The target is a PIN domain-containing protein from Bacteroidales. The site covers the edge of a β-sheet and the helices and loops on either side, offering backbone hydrogen bonds and hydrophobic patches bordered by charged residues.

Target sequence: MKHYFVDTNVVIDMLADREGYADAACELFDAAGRGEVHLSICALSYSTIYYILRKYAGKENAISSLRDLTDYVSILPVDAEVIRKALYSEFSDYEDAIQHYAALQDASVEGIITRNIKDYEAVI

The starting design is a 64-residue minibinder: RPRLRVVWEKRPDPRGPGRYLLFVWALDERGNDVIPLIVFDMVSEEEIPEKIALFRSLFPLLVQ

The two are predicted to dock like this:
């Protein structure tokens, strides 16, 4: 079973049913629910998702959705080295940089699933 | 039902000589990307077809 890191926006595509984007996100999370793939997200993503969902659905529903999410994903840590690498990176978005380096710390991560190729173009 | 066309690009991976960052994604007929891409790191040239196949396997209903 392959392990992929999923960025925050892909998770939000599913949770918020974003038109045009939700189908692919749901296909991924359905596969994870069937045990066909292992998905992980950055610990920081939980904070971001809570902030967004709290505005739309209130605190109780946001927490409930995040609890449900833990059945589909594992959570990768953010330590000081990840923060430092992100601060000195050429990523245009700091939170994307944090996710990138959190994913790279886990050798079992096969690849990073994201919607924003532009951030990776800057790293190269 | 038309399916998305898989595209890819490689760039040198700063962590290892002879290794690449491999970007795999998909485009509709107008060139728009509506599904996530996957970034694979430390990919050797020989591994590229396998990684593209991994991408296709994650989106079997949406990509060719």
């Amino acid at each position: 079973m392959k392990h992929y890191f999923v960025d925050t926006n892909v998770v939000i595509d599913m949770l918020a049913d974003r038109e045009g984007y939700a189908d692919a996100a749901c296909e991924l999370f359905d596969a994870a629910g069937r045990g066909e793939v292992h998905l992980s997200i950055c610990a920081l993503s939980y904070s971001t998702i809570y902030y967004i969902l709290r505005k739309y659905a209130g605190k109780e529903n946001a927490i409930s959705s995040l609890r449900d999410l833990t059945d589909y994903v594992s959570i990768l840590p953010v330590d000081a080295e990840v923060i430092r690498k992100a601060l000195y990176s050429e990523f245009s978005d700091y939170e994307d940089a944090i996710q990138h380096y959190a994913a790279l710390q886990d050798a079992s991560v096969e690849g990073i699933i994201t919607r924003n190729i532009k951030d990776y173009e800057a790293v190269i | 039902r038309p399916r998305l066309r898989v595209v890819w690009e490689k760039r040198p991976d700063p962590r290892g000589p002879g290794r690449y960052l491999l970007f795999v994604w998909a485009l509709d007929e107008r060139g728009n990307d509506v599904i996530p891409l996957i970034v694979f790191d430390m990919v050797s040239e020989e591994e590229i077809p396998e990684k593209i196949a991994l991408f296709r396997s994650l989106f079997p209903l949406l990509v060719q």

In the starting model, the binder's third strand pairs with the target's sheet, with binder L37 and V39 making backbone hydrogen bonds to target T114 and I112. On one side, the binder's first two strands cover target I117, Y120 and I124. On the other, its helix and C-terminal loop lie against target Y4, A24, E27, L28 and V37.

Each mutant is ranked against the template, meaning the best design up to that point. All structures and binding effects described here are computed, and experiments would be needed to confirm them.

## Mutant 1: R11M

R11M, in the binder's first strand, gives a poorer predicted binder. Methionine touches target I124 just as arginine does, but elsewhere binder F23 loses contact with target I117, and binder L37 with target R115. Removing the charge gains no new hydrophobic partner and may disturb the surrounding fit. The starting design remains the template.

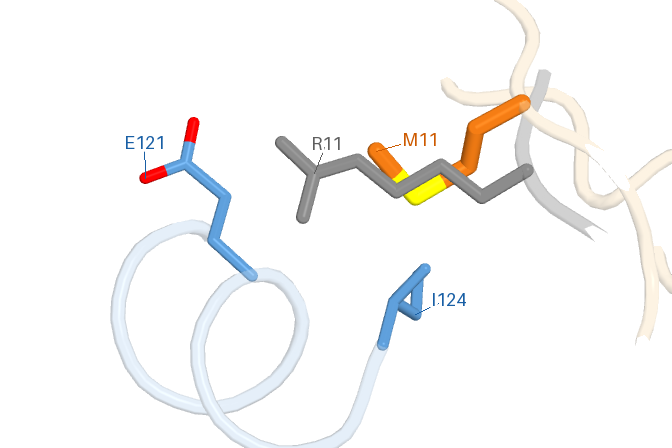
R11M beside target E121 and I124, with the old side chain in gray, the new one in orange and target residues in blue. In every panel, a dashed line is a polar contact in that particular model; the text follows the consensus of the predictions, so the two can differ.

## Mutant 2: F59V

With F59V, in the loop after the binder's helix, predicted binding is far weaker. Phenylalanine rests against A24 on a target helix, whereas the valine mutant cannot be placed reliably on the target. A plausible reading is that alanine leaves room for a broad ring, and short, branched valine cannot fill it.

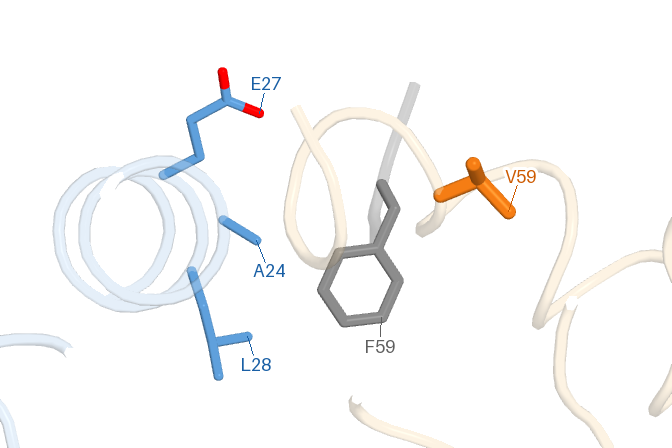
F59V near target A24, E27 and L28.

## Mutant 3: F59D

F59D is predicted to be severely damaging. The ring that covers target A24 is gone, and there is no dependable model of the complex in which to read new contacts. Aspartate would bring a negative charge to a largely hydrophobic patch near target E27, which may add to the cost. The template keeps F59.

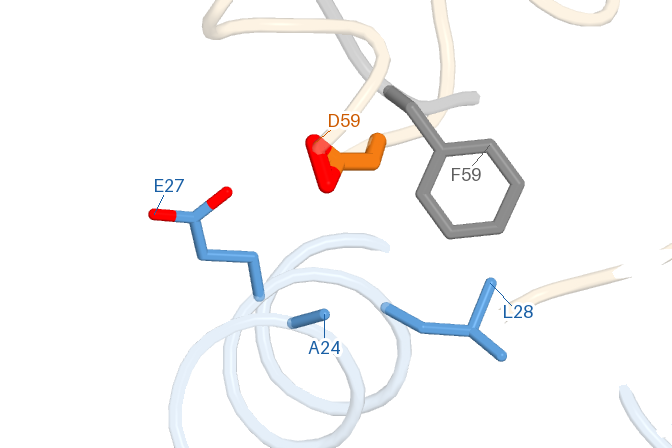
F59D with target A24, E27 and L28.

## Mutant 4: L58I

The helix change L58I is far inferior by the score. Binder L58 nestles among target Y4, L28 and V37, but with isoleucine the binder's placement becomes uncertain. The two side chains are equal in size, yet isoleucine branches closer to the backbone and is less favorable in a helix. This template may be unable to absorb that difference.

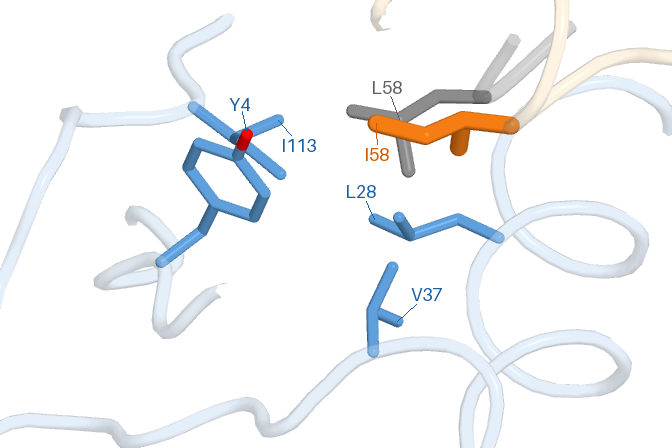
L58I among target Y4, L28, V37 and I113.

## Mutant 5: L54F

L54F, a turn earlier in the binder's helix, weakens predicted binding. Leucine lies against target K2 and E110; phenylalanine keeps K2 and trades E110 for target Y4 and V37. Binder E50 gains a salt bridge to target K2, but binder K51 also comes near that positive charge, and binder L37, I38 and V39 each lose some packing. The larger ring may be accommodated at the expense of the paired strand.

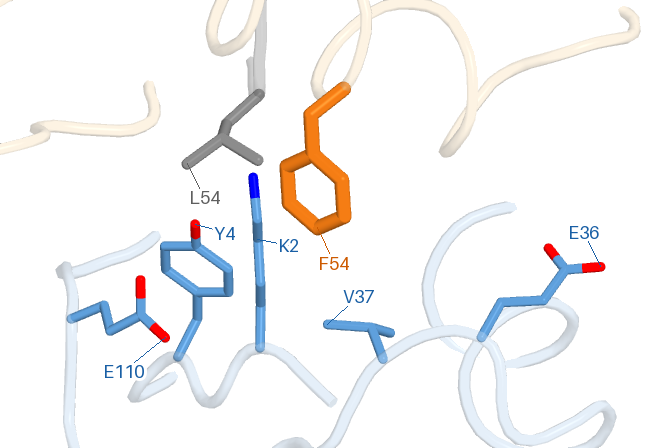
L54F surrounded by target K2, Y4, E36, V37 and E110.

## Mutant 6: L37A

L37A, in the binder's third strand, produces a far better predicted binder. Alanine preserves the backbone hydrogen bond to target T114 while giving up leucine's packing against target T114, R115 and I117. Lost contacts do not in themselves explain such a gain. Leucine's bulky, forked end may fit awkwardly where the two backbones meet. This mutant becomes the template.

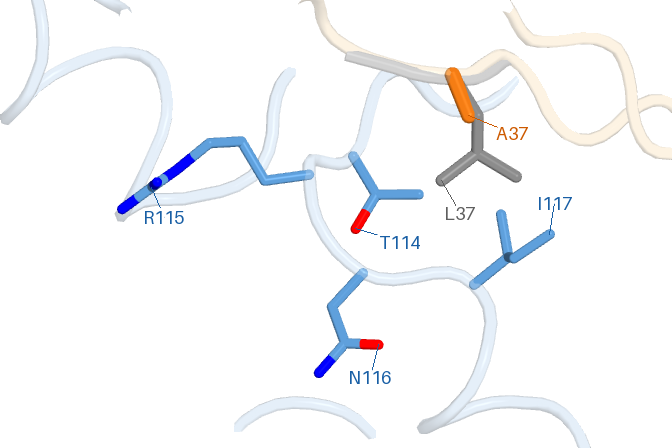
L37A alongside target T114, R115, N116 and I117.

## Mutant 7: D41F

Predicted binding is stronger with D41F, in the loop just beyond the binder's third strand. Aspartate only grazes target L104. Phenylalanine settles against target L104, E110, G111 and I112, and its backbone forms a hydrogen bond with that of E110.

The gain probably comes from covering a hydrophobic patch while extending the strand pairing. Binder I38 and F40 give up some packing, while target E121 now meets binder R11 and F23 and lies near the like-charged binder E9. D41F joins L37A in the template.

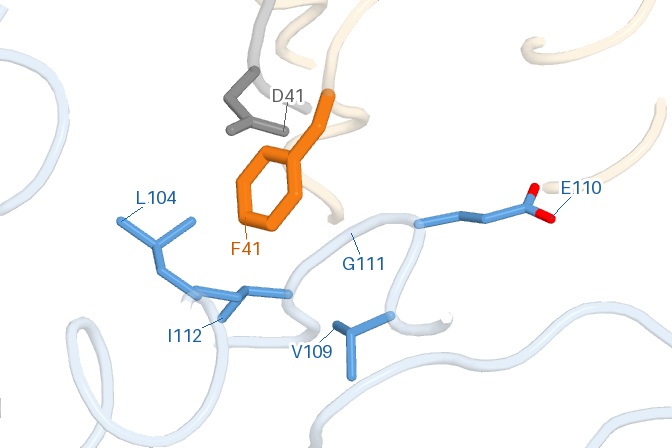
D41F with target L104, V109, E110, G111 and I112.

## Mutant 8: V39L

V39L, within the binder's paired strand, is predicted to be tolerated, with no clear gain. The backbone hydrogen bond to target I112 persists, while the side chain exchanges target I117 for Y120 and I124. This looks like an even trade between hydrophobic partners, and the template keeps valine.

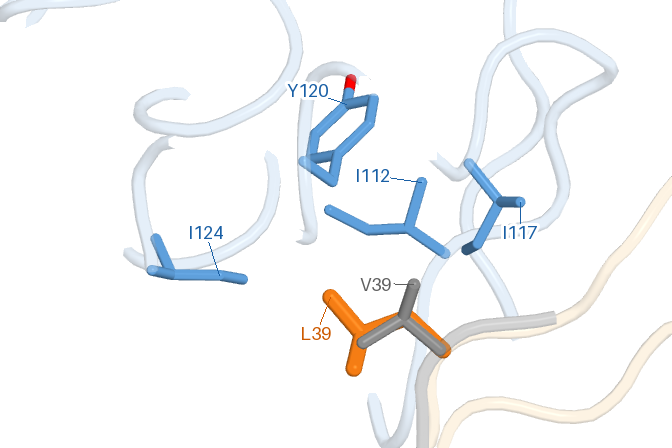
V39L near target I112, I117, Y120 and I124.

## Mutant 9: A37Q

A37Q leaves predicted binding about the same. Like alanine in this template, glutamine pairs with the backbone of target T114 and touches target I117, and it adds a hydrogen bond to the I117 backbone. Since a long polar side chain fits, leucine's earlier disadvantage may reflect shape or chemistry more than size. Alanine stays.

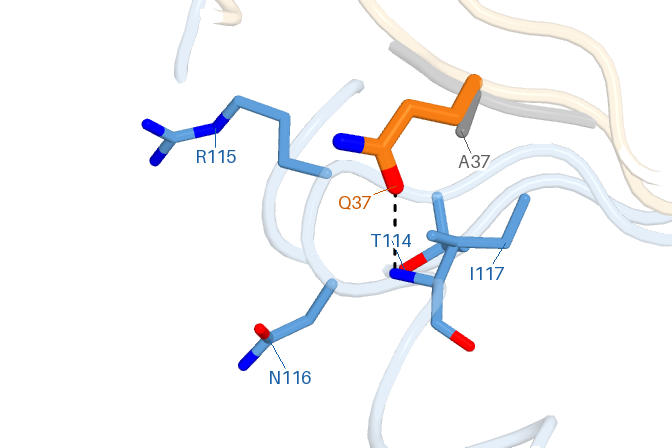
A37Q beside target T114, R115, N116 and I117.

## Mutant 10: F59Y

By the score, F59Y is level with the template and is not carried forward. Tyrosine covers target A24 as phenylalanine does, and binder L54 picks up a contact with target K2. Set beside the valine and aspartate results, this suggests that the aromatic ring is the useful feature and that an added hydroxyl matters little.

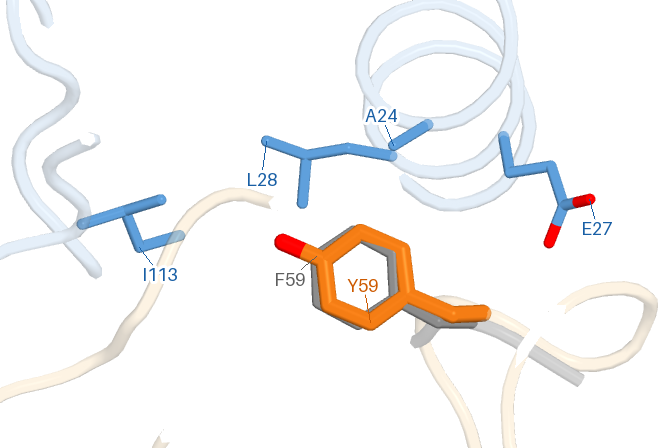
F59Y with target A24, E27, L28 and I113.

## Mutant 11: L61S+L62F

L61S+L62F, in the binder's C-terminal loop, is predicted to be advantageous. Position 61 keeps its backbone hydrogen bond to target E27, and serine replaces leucine's packing there with a side-chain hydrogen bond. At position 62, phenylalanine retains target A24 and E27 and also reaches D23. Binder F59 and P60 gain contacts with target L28 and E27 respectively, and binder R11 forms a salt bridge with target E121.

A hydroxyl suits a carboxylate, and a ring can cover more of a helix surface, but neither change is tested alone, so the credit belongs to the pair. Both enter the template.

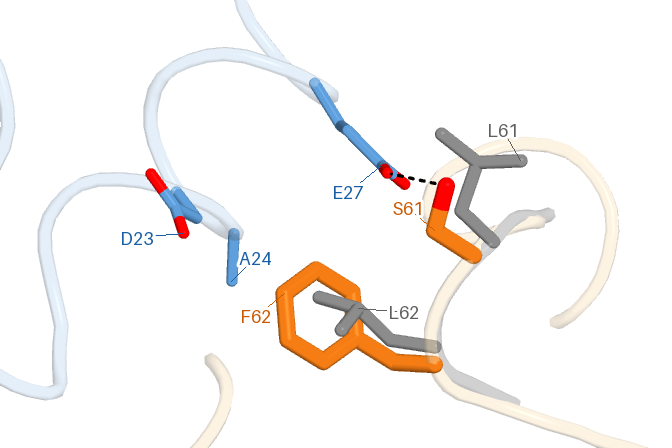
L61S+L62F against target D23, A24 and E27.

## Mutant 12: L58I

On the updated template, L58I has little effect on predicted binding. Leucine touches target L28 and V37, while isoleucine retains only L28. The contrast with mutant 4 shows how much an outcome can depend on its background. The changes adopted since then may hold the binder in place well enough to forgive an imperfect fit here. Leucine is retained.

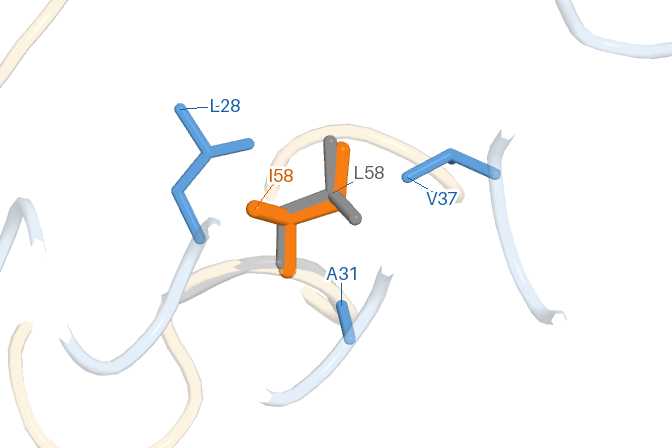
L58I near target L28, A31 and V37.

## Mutant 13: K51D

The charge reversal K51D, in the binder's helix, is predicted to be neutral. Lysine forms a salt bridge with target E110 but also sits near the positive target K2, whereas aspartate has no persistent partner. Losing an attraction and a repulsion together may roughly balance out. The template is unchanged.

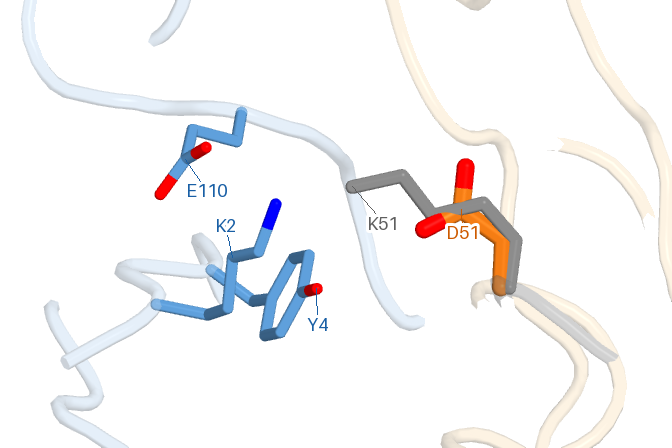
K51D with target K2, Y4 and E110.

## Mutant 14: F40W+E50P

F40W+E50P is a poorer predicted binder, and neither change is kept. In the third strand, tryptophan maintains phenylalanine's packing against target Y4, adds a hydrogen bond to it and reaches target E110. In the helix, proline loses glutamate's marginal contact with target K2. Binder F23 also parts from target I124. Proline may strain the helix, or tryptophan may crowd the interface; the double mutant cannot separate these possibilities.

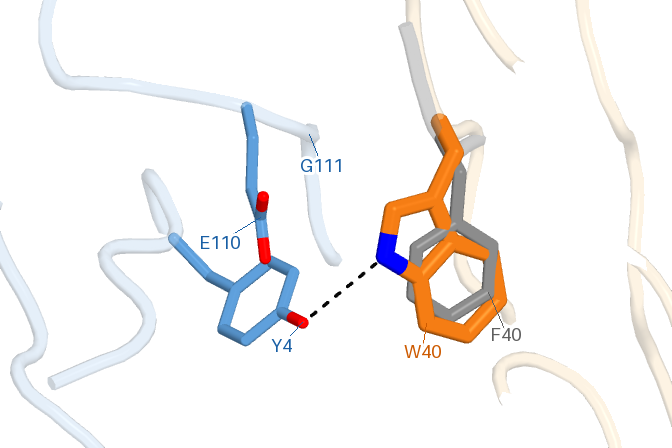
F40W beside target Y4, E110 and G111.

## Mutant 15: V34R

Predicted binding is essentially unchanged by V34R, in the loop leading into the binder's third strand. Valine and arginine both merely brush target G20 and Y21. The position seems peripheral enough for a long, charged side chain to remain in solvent, and valine stays in the template.

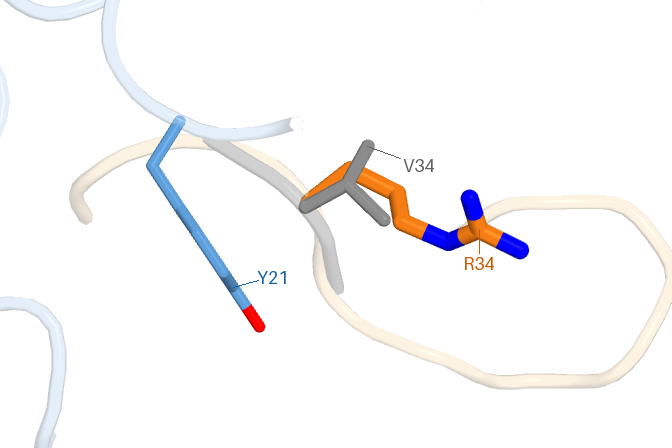
V34R near target Y21.

## Mutant 16: V39I

V39I is neither superior nor inferior by the score. Isoleucine keeps valine's backbone hydrogen bond to target I112 and its contact with I117, and extends to target Y120 and I124. As with leucine, the longer reach brings no clear benefit, suggesting that valine already supplies enough hydrophobic surface. The change is not adopted.

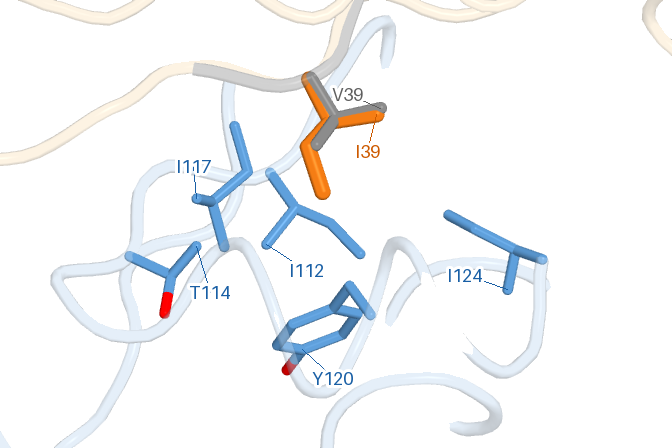
V39I among target I112, T114, I117, Y120 and I124.

## Mutant 17: L58K+F59L

With L58K+F59L, where the binder's helix ends, predicted binding is far weaker. In the template, these positions together cover target A24, L28 and V37; in the mutant, neither keeps a stable contact. Despite some new packing elsewhere, binder L54 leaves target Y4, binder S61 loses its backbone hydrogen bond to target E27, and binder R11 loses its salt bridge.

Burying a lysine is costly, and removing the neighboring ring could compound the problem, although their separate effects are unknown. The template stands.

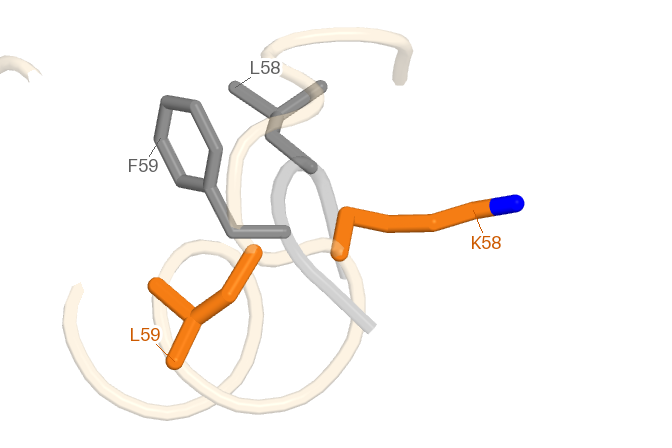
L58K+F59L with the old binder laid onto the new pose, where no target residue is close enough to be drawn.

## Mutant 18: R1P+V34I

R1P+V34I is predicted to be tolerated without benefit. At the binder's N-terminus, proline drops arginine's faint contact with target D23. At position 34, isoleucine skims target G20 and Y21 much as valine does. Both positions appear to contribute little, and neither change is carried forward.

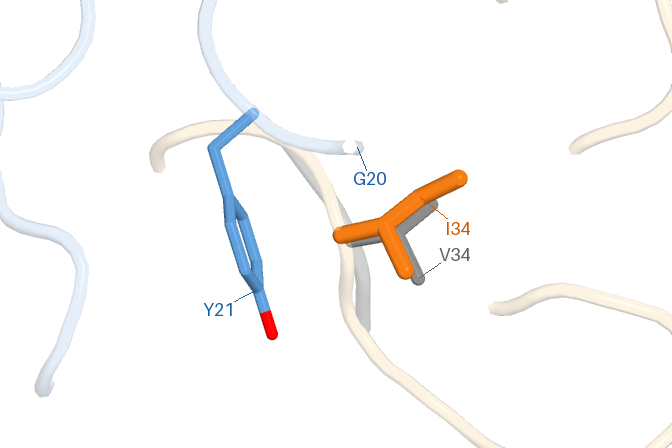
V34I beside target G20 and Y21.

## Mutant 19: L54D

L54D, in the binder's helix, gives a predicted binder comparable to the template. Leucine's packing against target Y4 gives way to a salt bridge with target K2, at the price of lying near the negative target E110. Small gains and losses appear elsewhere, and these effects may cancel. Position 54 seems to sit on a charged rim where hydrophobicity is optional. The template keeps leucine.

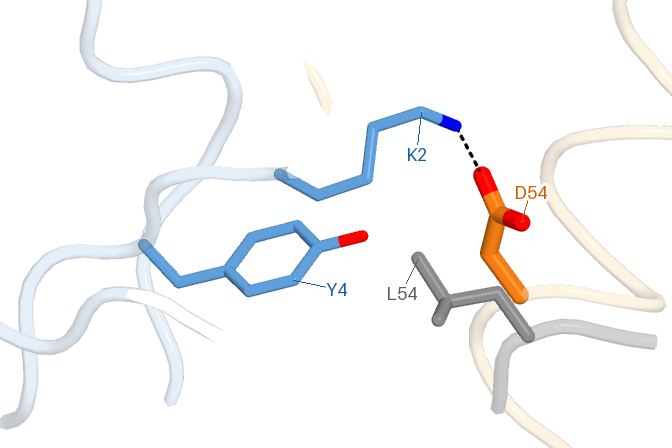
L54D with target K2 and Y4.

## The best design and what the predictions favor

The best design of the series is mutant 11, which carries L37A+D41F+L61S+L62F. It is a far better predicted binder than the starting design, and its interface is modelled with confidence.

Its sequence: RPRLRVVWEKRPDPRGPGRYLLFVWALDERGNDVIPAIVFFMVSEEEIPEKIALFRSLFPSFVQ

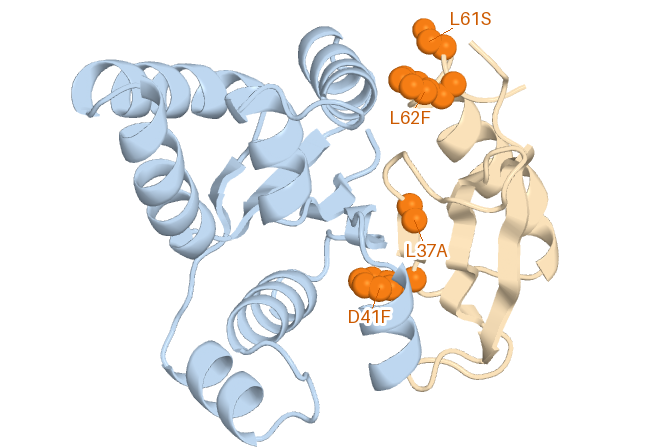
The whole final complex, with the target in pale blue, the binder in pale orange and the side chains that differ from the start as orange spheres.

The predictions favor a binder that extends the target's sheet, with backbone hydrogen bonds from binder positions 37, 39 and 41 to target T114, I112 and E110. Position 37 does well with alanine or glutamine, and position 39 accepts valine, leucine or isoleucine. At position 41, phenylalanine is preferred to aspartate against target L104 and I112.

A second anchor lies over target A24, L28 and V37. Here the models favor leucine at binder position 58 and an aromatic ring, phenylalanine or tyrosine, at 59. Just beyond, binder S61 and F62 are favored as a pair, giving target E27 a hydrogen-bond partner and covering the adjacent helix surface. Binder positions 1, 34 and 51 are indifferent to the changes tried, and 54 accepts aspartate.

In the binder, the predictions argue against leucine at 37, small or acidic residues at 59, and the combinations L58K+F59L and F40W+E50P. Phenylalanine at 54 is also disfavored, though it is tested only on the starting design. Isoleucine at 58 is best avoided unless the rest of the interface is already predicted to be secure.